# Fitting a nanobody to the ribosomal silencing factor RsfS

The surface covered by this nanobody ran from the helical C-terminal end of bacterial RsfS across neighbouring strands and loops. It mixed aliphatic and aromatic side chains with charged ones.

The target sequence: MQGKALQDFVIDKIDDLKGQDIVTLDVKGKSSITDCMIICTGTSTRHVVSIANHVVQESRAAGLIPFGVEGENVADWVVVDLGDVIVHVMQEESRQLYELEKLWG

The starting nanobody: QVQLVESGGGLVQAGGSLRLSCAASGFTFEEYVVHWYRQAPGKEREWVAAIAPLSDTTHYADSVKGRFTISRDNAKNTVYLQMNSLKPEDTAVYYCNVSRLSPDGRIEDYWGQGTQVTVSA

Predicted structure:
């Protein structure tokens, strides 16, 4: 599973747990390691972790082993690297602070 | 080689002011969030303030709102923390931290060595 199908899969899994404000960024030509960033908001640290874990578990169940998962440090930000897509699950404050959509959009 | 160097700490009386600086070498602040943290003896490290890379939007811990101001000078590759109306409870080692999503898709961060601020009664 790759490309648009992977994007649609990830969005669906974020929606399963009510992830908010889902944004998809085409980063071909800006990133050497992925084609797409998907960014969403969780309402708490627990919600952020739950969304990220759901994406990881459902990806594994679909035969796609994530290349990596990085935890949120002080920023409450979890990154799931699926290769063609990198998923960013963030609390609203961290999402506004890091400005990924402006830097990568 | 990437380095962060804090400066401007010292001893000051309550009610006084200090300005801390965090100067970067080996990289530029333009894409980084800059944080200030502090750690008092025997306590956990506490977040103080942050400034966004593009908008320069600032964020503060409640304990310092109205007294501290974070600012950024990209031309000098330096971030400042202006600390006014200092209190003895502001006594700590202050650290700057920079963080971004690197072009390689990893969360990248760097810490300075810290600068001591001591506020006497």
């Amino acid at each position: 599973m790759q490309g648009k199908a992977l994007q649609d899969f990830v969005i669906d899994k974020i929606d399963d747990l009510k992830g908010q404000d889902i944004v998809t960024l085409d980063v071909k030509g800006k990133s050497s390691i992925t084609d797409c960033m998907i960014i969403c908001t969780g309402t708490s640290t627990r919600h952020v972790v739950s969304i990220a874990n759901h994406v990881v578990q459902e990806s594994r169940a679909a035969g796609l082993i994530p290349f990596g998962v990085e935890g949120e440090n002080v920023a409450d930000w979890v990154v799931v690297d699926l290769g063609d897509v990198i998923v960013h699950v963030m609390q609203e404050e961290s999402r506004q602070l890091y400005e990924l959509e402006k830097l990568w959009g | 080689q990437v380095q962060l160097v804090e400066s401007g700490g010292g001893l000051v009386q309550a009610g006084g002011s200090l300005r801390l600086s965090c100067a970067a070498s080996g990289f530029t602040f333009e894409e980084y969030v800059v944080h200030w943290y502090r750690q008092a003896p025997g306590k956990e490290r506490e977040w103080v303030a942050a400034i966004a890379p593009l908008s320069d939007t600032t964020h503060y811990a409640d304990s310092v709102k109205g007294r501290f101001t974070i600012s950024r000078d990209n031309a000098k590759n330096t971030v400042y923390l202006q600390m006014n109306s200092l209190k003895p409870e502001d006594t700590a080692v202050y650290y700057c931290n920079v963080s971004r999503l690197s072009p390689d898709g990893r969360i990248e961060d760097y810490w300075g060595q810290g600068t001591q601020v001591t506020v006497s009664a």

All structures and binding changes here were computed from models of the interface, and none was measured. Every mutation was in the binder, numbered sequentially rather than by an antibody scheme, and each variant was built on and compared with the running best.

## p.Val33Phe + p.Ala50Phe

Phenylalanines at CDR1 position 33 and CDR2 position 50 came out far behind in the prediction and were dropped. Both original residues had rested against target Leu97, and Val33 also against target Tyr98. The variant could not be placed reliably, suggesting too little room for one or both rings.

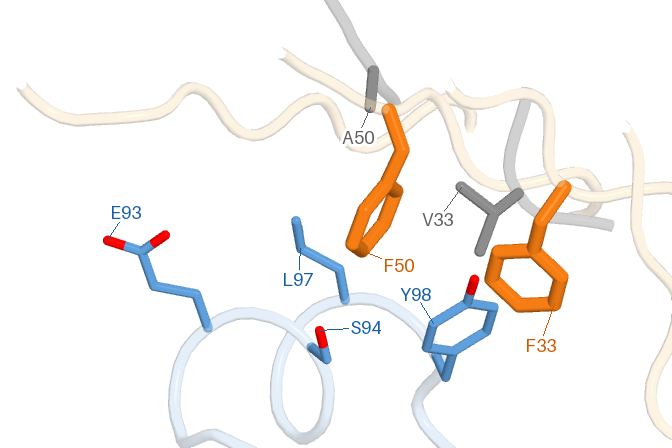
The p.Val33Phe + p.Ala50Phe sites, with old side chains gray, new ones orange, and target Glu93, Ser94, Leu97 and Tyr98 blue. The close-ups each come from a single predicted structure, whose polar contacts are dashed; only those that persist from model to model count as bonds in the text.

## p.Glu31Leu + p.Leu54Ser

Leucine in CDR1 with serine in CDR2 was expected to enhance affinity and became the running best. Ser54 gave up leucine's packing against target Lys102 and Leu103, but kept the backbone hydrogen bond to target Glu99 and added one through its hydroxyl. Nearby, binder Ser55 lost its bonds to that glutamate, while binder Asp56 approached it and formed a salt bridge with target Lys102. Position 31 only grazed target Leu103 either way.

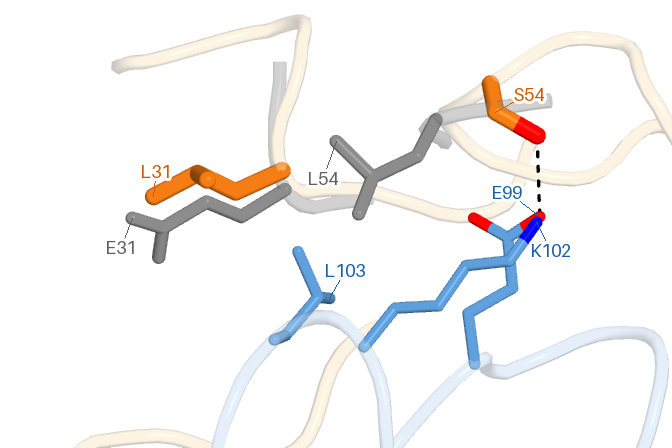
Target Glu99, Lys102 and Leu103 around p.Glu31Leu + p.Leu54Ser.

## p.Arg100Gly + p.Arg106His

Replacing two CDR3 arginines with glycine and histidine came out ahead in the prediction, and both mutations were kept. Where Arg106 had hardly reached target Glu70, His106 lay against it and made a hydrogen bond. Position 100 remained marginal to target Trp77 and Tyr98. Binder Pro53 also gained contact with target Leu103, and these additions may have outweighed packing lost elsewhere.

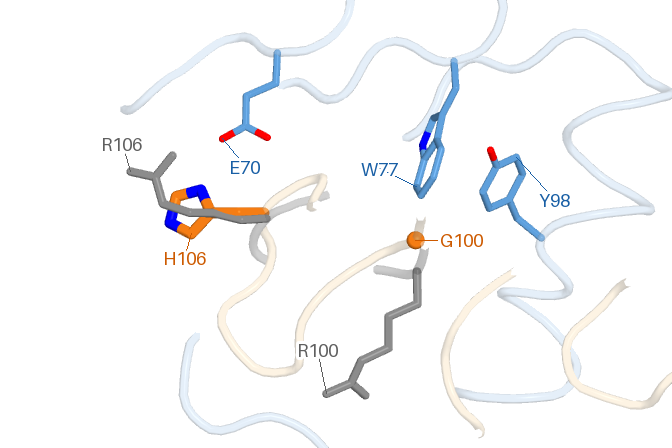
The p.Arg100Gly + p.Arg106His pair beside target Glu70, Trp77 and Tyr98.

## p.Gly100Ile + p.His106Val

Isoleucine and valine at those same positions were expected to reduce affinity sharply and were discarded. No dependable binding arrangement emerged. Valine's side chain could not reproduce the hydrogen bond to target Glu70, and branched isoleucine may have restricted the loop.

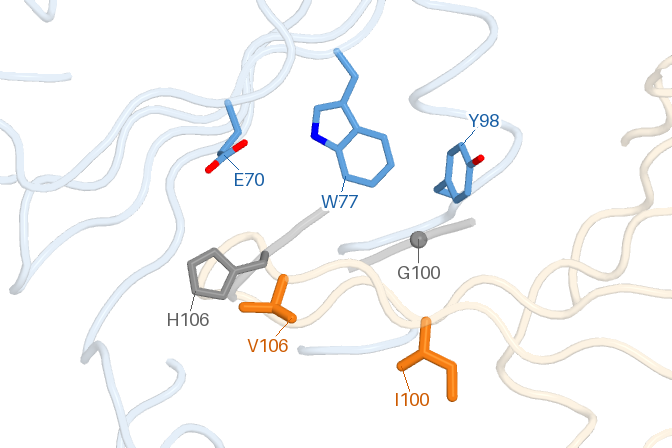
Target Glu70, Trp77 and Tyr98 with p.Gly100Ile + p.His106Val.

## p.Ser99Val + p.Pro103Val

Two valines in CDR3 left predicted affinity about level, so the running best stood. Val99 traded serine's hydrogen bond to target Tyr98 for nonpolar contact, perhaps an even exchange. Position 103 stayed at the fringe, while binder Leu101 gained packing against target Trp104.

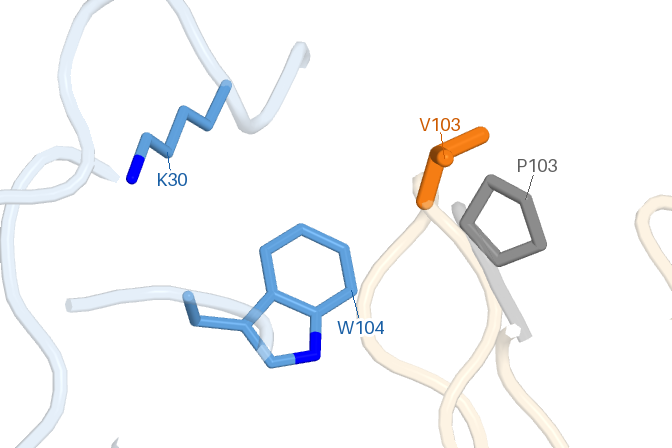
The p.Pro103Val site with target Lys30 and Trp104.

## p.Asp56Glu + p.Ser102Met

Glutamate in CDR2 with methionine in CDR3 fell far behind in the prediction and was set aside. Glu56 preserved the salt bridge to target Lys102, and Met102, like serine, only brushed target Trp104. However, CDR3 gained contacts with target Ile33 and Trp104 while losing some with target Glu70 and Trp77, including the backbone hydrogen bond from binder Ile107. The loop had apparently shifted away from more valuable partners.

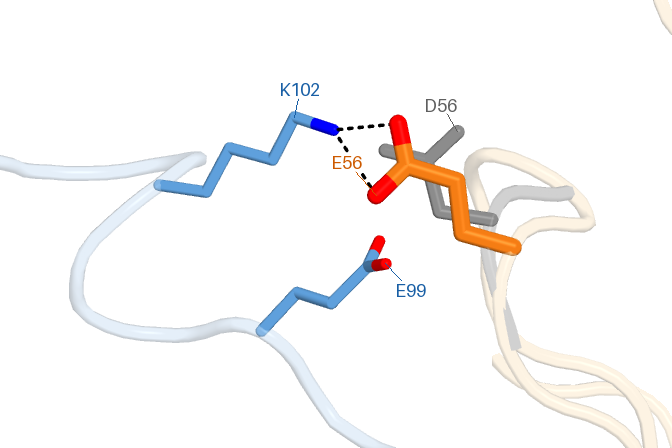
The p.Asp56Glu site beside target Glu99 and Lys102.

## p.Ala52Ser + p.Ser99His

Serine in CDR2 and histidine in CDR3 were expected to enhance affinity and were carried forward. Ser52 retained alanine's contacts with target Leu97 and Glu99 and added a hydrogen bond to the glutamate. His99 kept a hydrogen bond to target Tyr98 and also pressed against it. Both now combined packing with polar bonding, so either could have contributed.

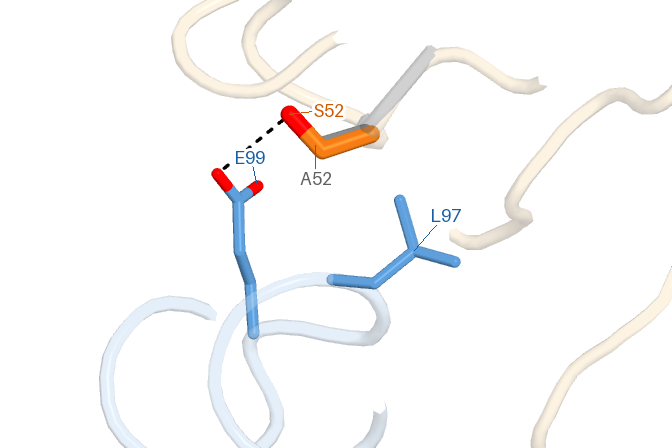
Target Leu97 and Glu99 around p.Ala52Ser.

## p.Leu31Ile + p.Ser52Glu

The prediction put isoleucine in CDR1 with glutamate in CDR2 far behind, and neither was kept. Leu31 had by now settled against target Leu103, and Ser52 bonded to target Glu99, but the variant had no trustworthy placement. A longer, negative side chain facing that glutamate plausibly caused crowding and repulsion.

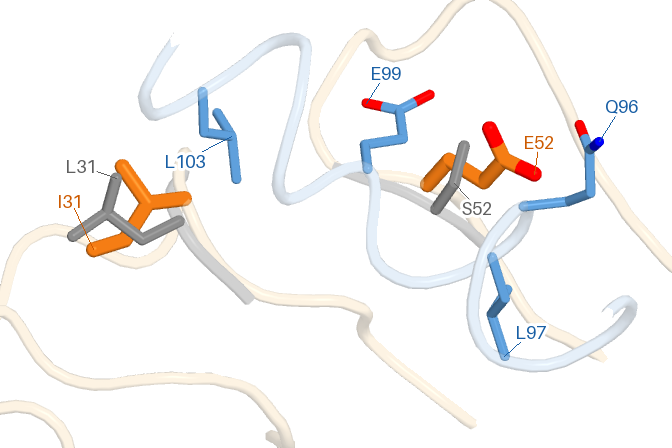
The p.Leu31Ile + p.Ser52Glu pair with target Gln96, Leu97, Glu99 and Leu103.

## p.Gly100Ala + p.Ser102Lys

Alanine and lysine in CDR3 were expected to reduce affinity greatly, leaving the running best unchanged. The old residues had skimmed the target, and neither replacement held a consistent contact. The loop gained packing against target Ile33 and Trp104, but binder His99 lost its hydrogen bond to target Tyr98, pointing to an indirect effect on loop shape.

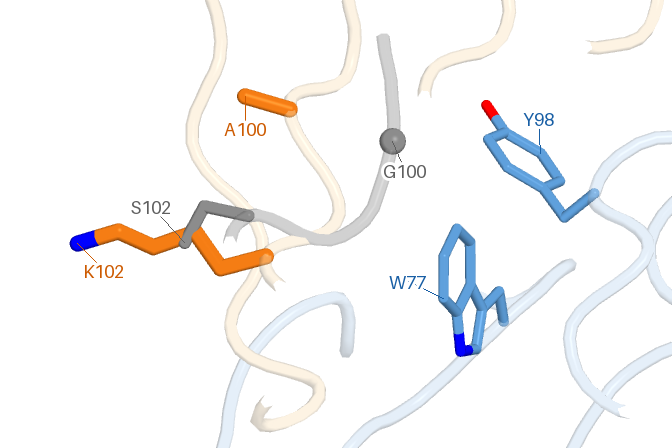
Target Trp77 and Tyr98 with p.Gly100Ala + p.Ser102Lys.

## p.Val33Asn + p.Ile107Val

Asparagine in CDR1 with valine in CDR3 came out far behind in the prediction and was dropped. Asn33 still met target Leu97 and Tyr98, but binder His35 lost its hydrogen bond to the tyrosine. The shorter Val107 kept its backbone bond to target Glu70 and contact with Trp77, yet lost packing against target Glu70 and Val79. Either loss could have mattered.

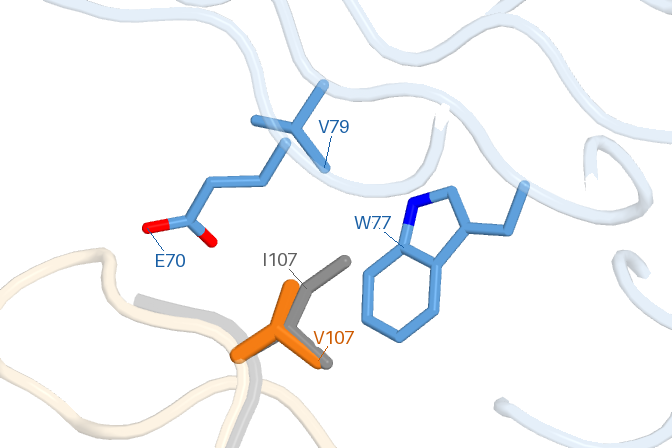
The p.Ile107Val site among target Glu70, Trp77 and Val79.

## p.Glu30Ser + p.Asp104Ser

Exchanging acidic residues in CDR1 and CDR3 for serines made no appreciable difference to the prediction, and neither was adopted. Before and after, position 30 only grazed target Leu103, as position 104 did target Ile33. These peripheral charges seemed to contribute little.

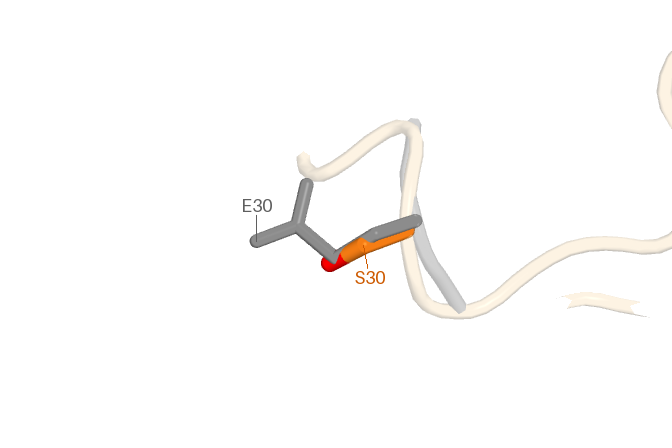
The p.Glu30Ser site, with no target residue near enough to draw.

## p.Leu31Glu + p.Val33Tyr

Restoring glutamate and introducing tyrosine in CDR1 was expected to reduce affinity steeply, so the running best held. Leu31 had contacted target Leu103, and Val33 target Leu97 and Tyr98, but the new complex was too uncertain to interpret. Since the starting design had accommodated Glu31, the bulky tyrosine was the likelier cause.

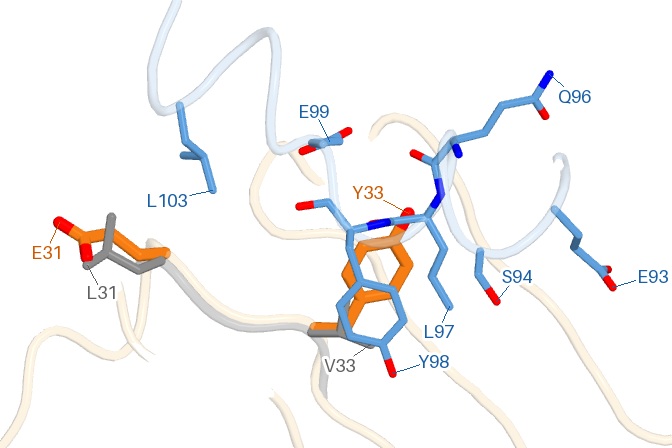
The p.Leu31Glu + p.Val33Tyr variant overlaid on the earlier design's pose, with target residues including Leu97, Tyr98 and Leu103.

## p.Val33Ile + p.Ile51Leu

These conservative mutations in CDR1 and CDR2 finished far behind in the prediction and were discarded. Ile33 maintained contact with target Leu97 and Tyr98, while position 51 remained at the edge of that leucine. Binder His35 again lost its bond to target Tyr98, suggesting that even one extra carbon at position 33 disturbed the fit.

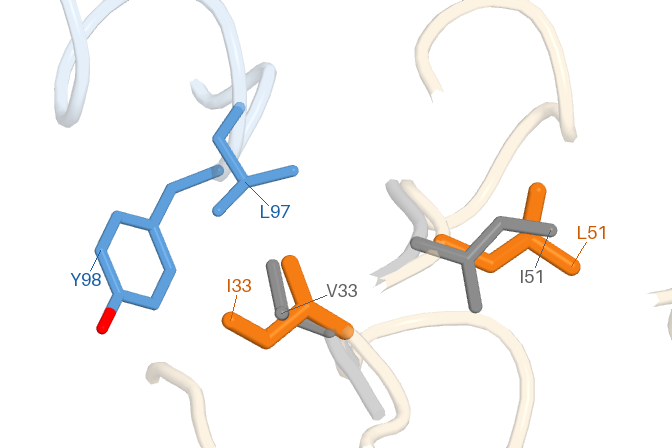
Target Leu97 and Tyr98 beside p.Val33Ile + p.Ile51Leu.

## p.Asp56Tyr + p.Gly100Tyr

Tyrosines in CDR2 and CDR3 were expected to reduce affinity substantially and were not retained. The variant found no reliable orientation. Removing Asp56 eliminated the charge that paired with target Lys102, and a ring at position 100 may have distorted CDR3 near target Trp77 and Tyr98.

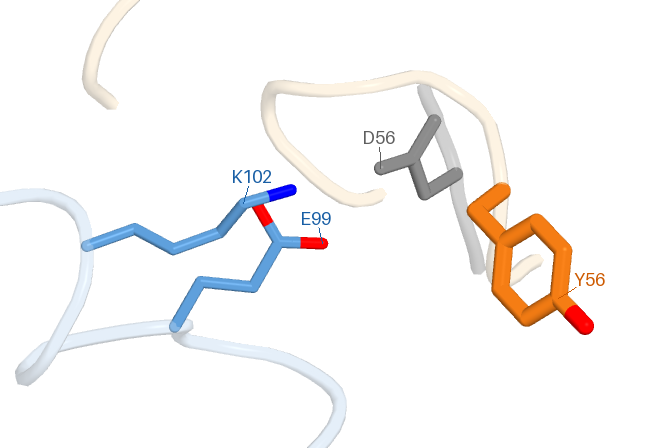
The p.Asp56Tyr site with target Glu99 and Lys102.

## p.Thr57Val + p.Gly105Phe

Valine in CDR2 and phenylalanine in CDR3 came out ahead in the prediction and joined the running best. Gly105 had scarcely reached target Ile33, whereas Phe105 nestled among target Ser31, Ile33, Thr34, Met37, Ile86 and Trp104. Covering this largely hydrophobic patch probably helped, although Val57 also turned a glancing contact with target Leu97 into firm packing.

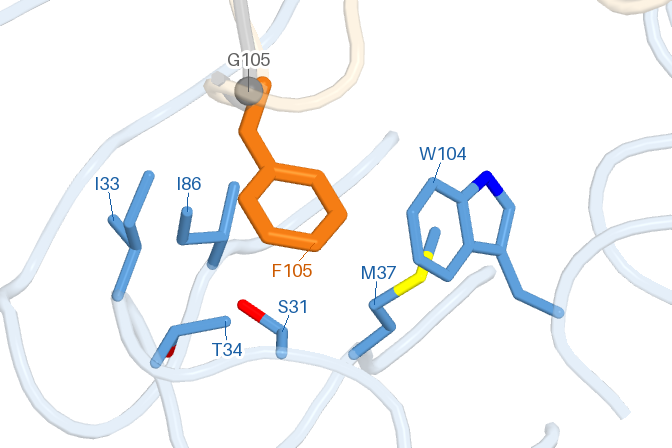
The p.Gly105Phe site among target Ser31, Ile33, Thr34, Met37, Ile86 and Trp104.

## p.Asp56Ala + p.Gly100Val

Alanine in CDR2 with valine in CDR3 landed far behind in the prediction and was dropped. With no credible complex to inspect, the cause remained uncertain. Alanine could not form the salt bridge to target Lys102, and valine may have constrained a backbone that glycine had left flexible.

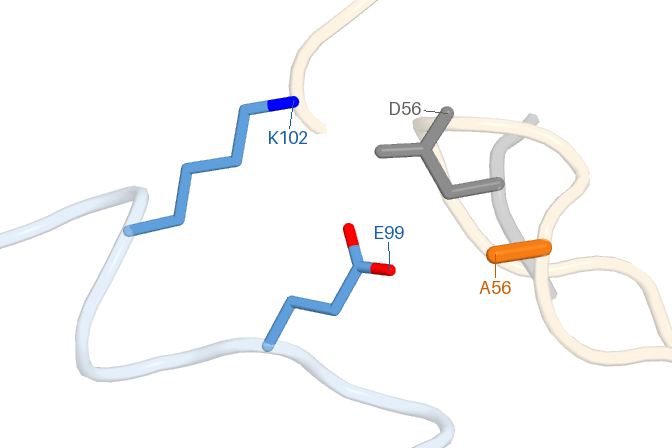
Target Glu99 and Lys102 around p.Asp56Ala.

## The final design

The best sequence overall: QVQLVESGGGLVQAGGSLRLSCAASGFTFELYVVHWYRQAPGKEREWVAAISPSSDVTHYADSVKGRFTISRDNAKNTVYLQMNSLKPEDTAVYYCNVHGLSPDFHIEDYWGQGTQVTVSA

It carried p.Glu31Leu + p.Ala52Ser + p.Leu54Ser + p.Thr57Val + p.Ser99His + p.Arg100Gly + p.Gly105Phe + p.Arg106His. It came out far ahead of the start in the prediction, with a confidently modelled interface.

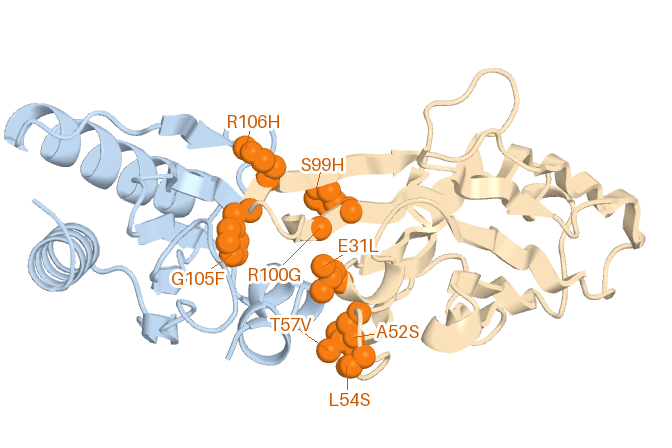
The final complex, with the target pale blue, the binder pale orange and mutated side chains as orange spheres.

## What RsfS wanted from a binder

Around target Leu97 and Tyr98, the predictions favored compact nonpolar residues at binder positions 33, 50 and 57, with His35 and His99 supplying hydrogen bonds. Target Glu99 suited the small hydroxyl side chains of binder Ser52 and Ser54, while target Lys102 paired with binder Asp56.

In CDR3, the favored arrangement placed aliphatic Leu101 and Ile107 against target Trp77, hydrogen-bonding His106 against target Glu70, and aromatic Phe105 on the patch around target Met37 and Ile86.

Because mutations came in pairs, individual effects remained inferences. Still, the predictions argued against replacing binder Val33 or Asp56, putting an acid at position 52, shortening Ile107 or enlarging Ser102. They also favored keeping Gly100: although the starting design had accommodated arginine there, every variant that replaced the glycine fell far behind.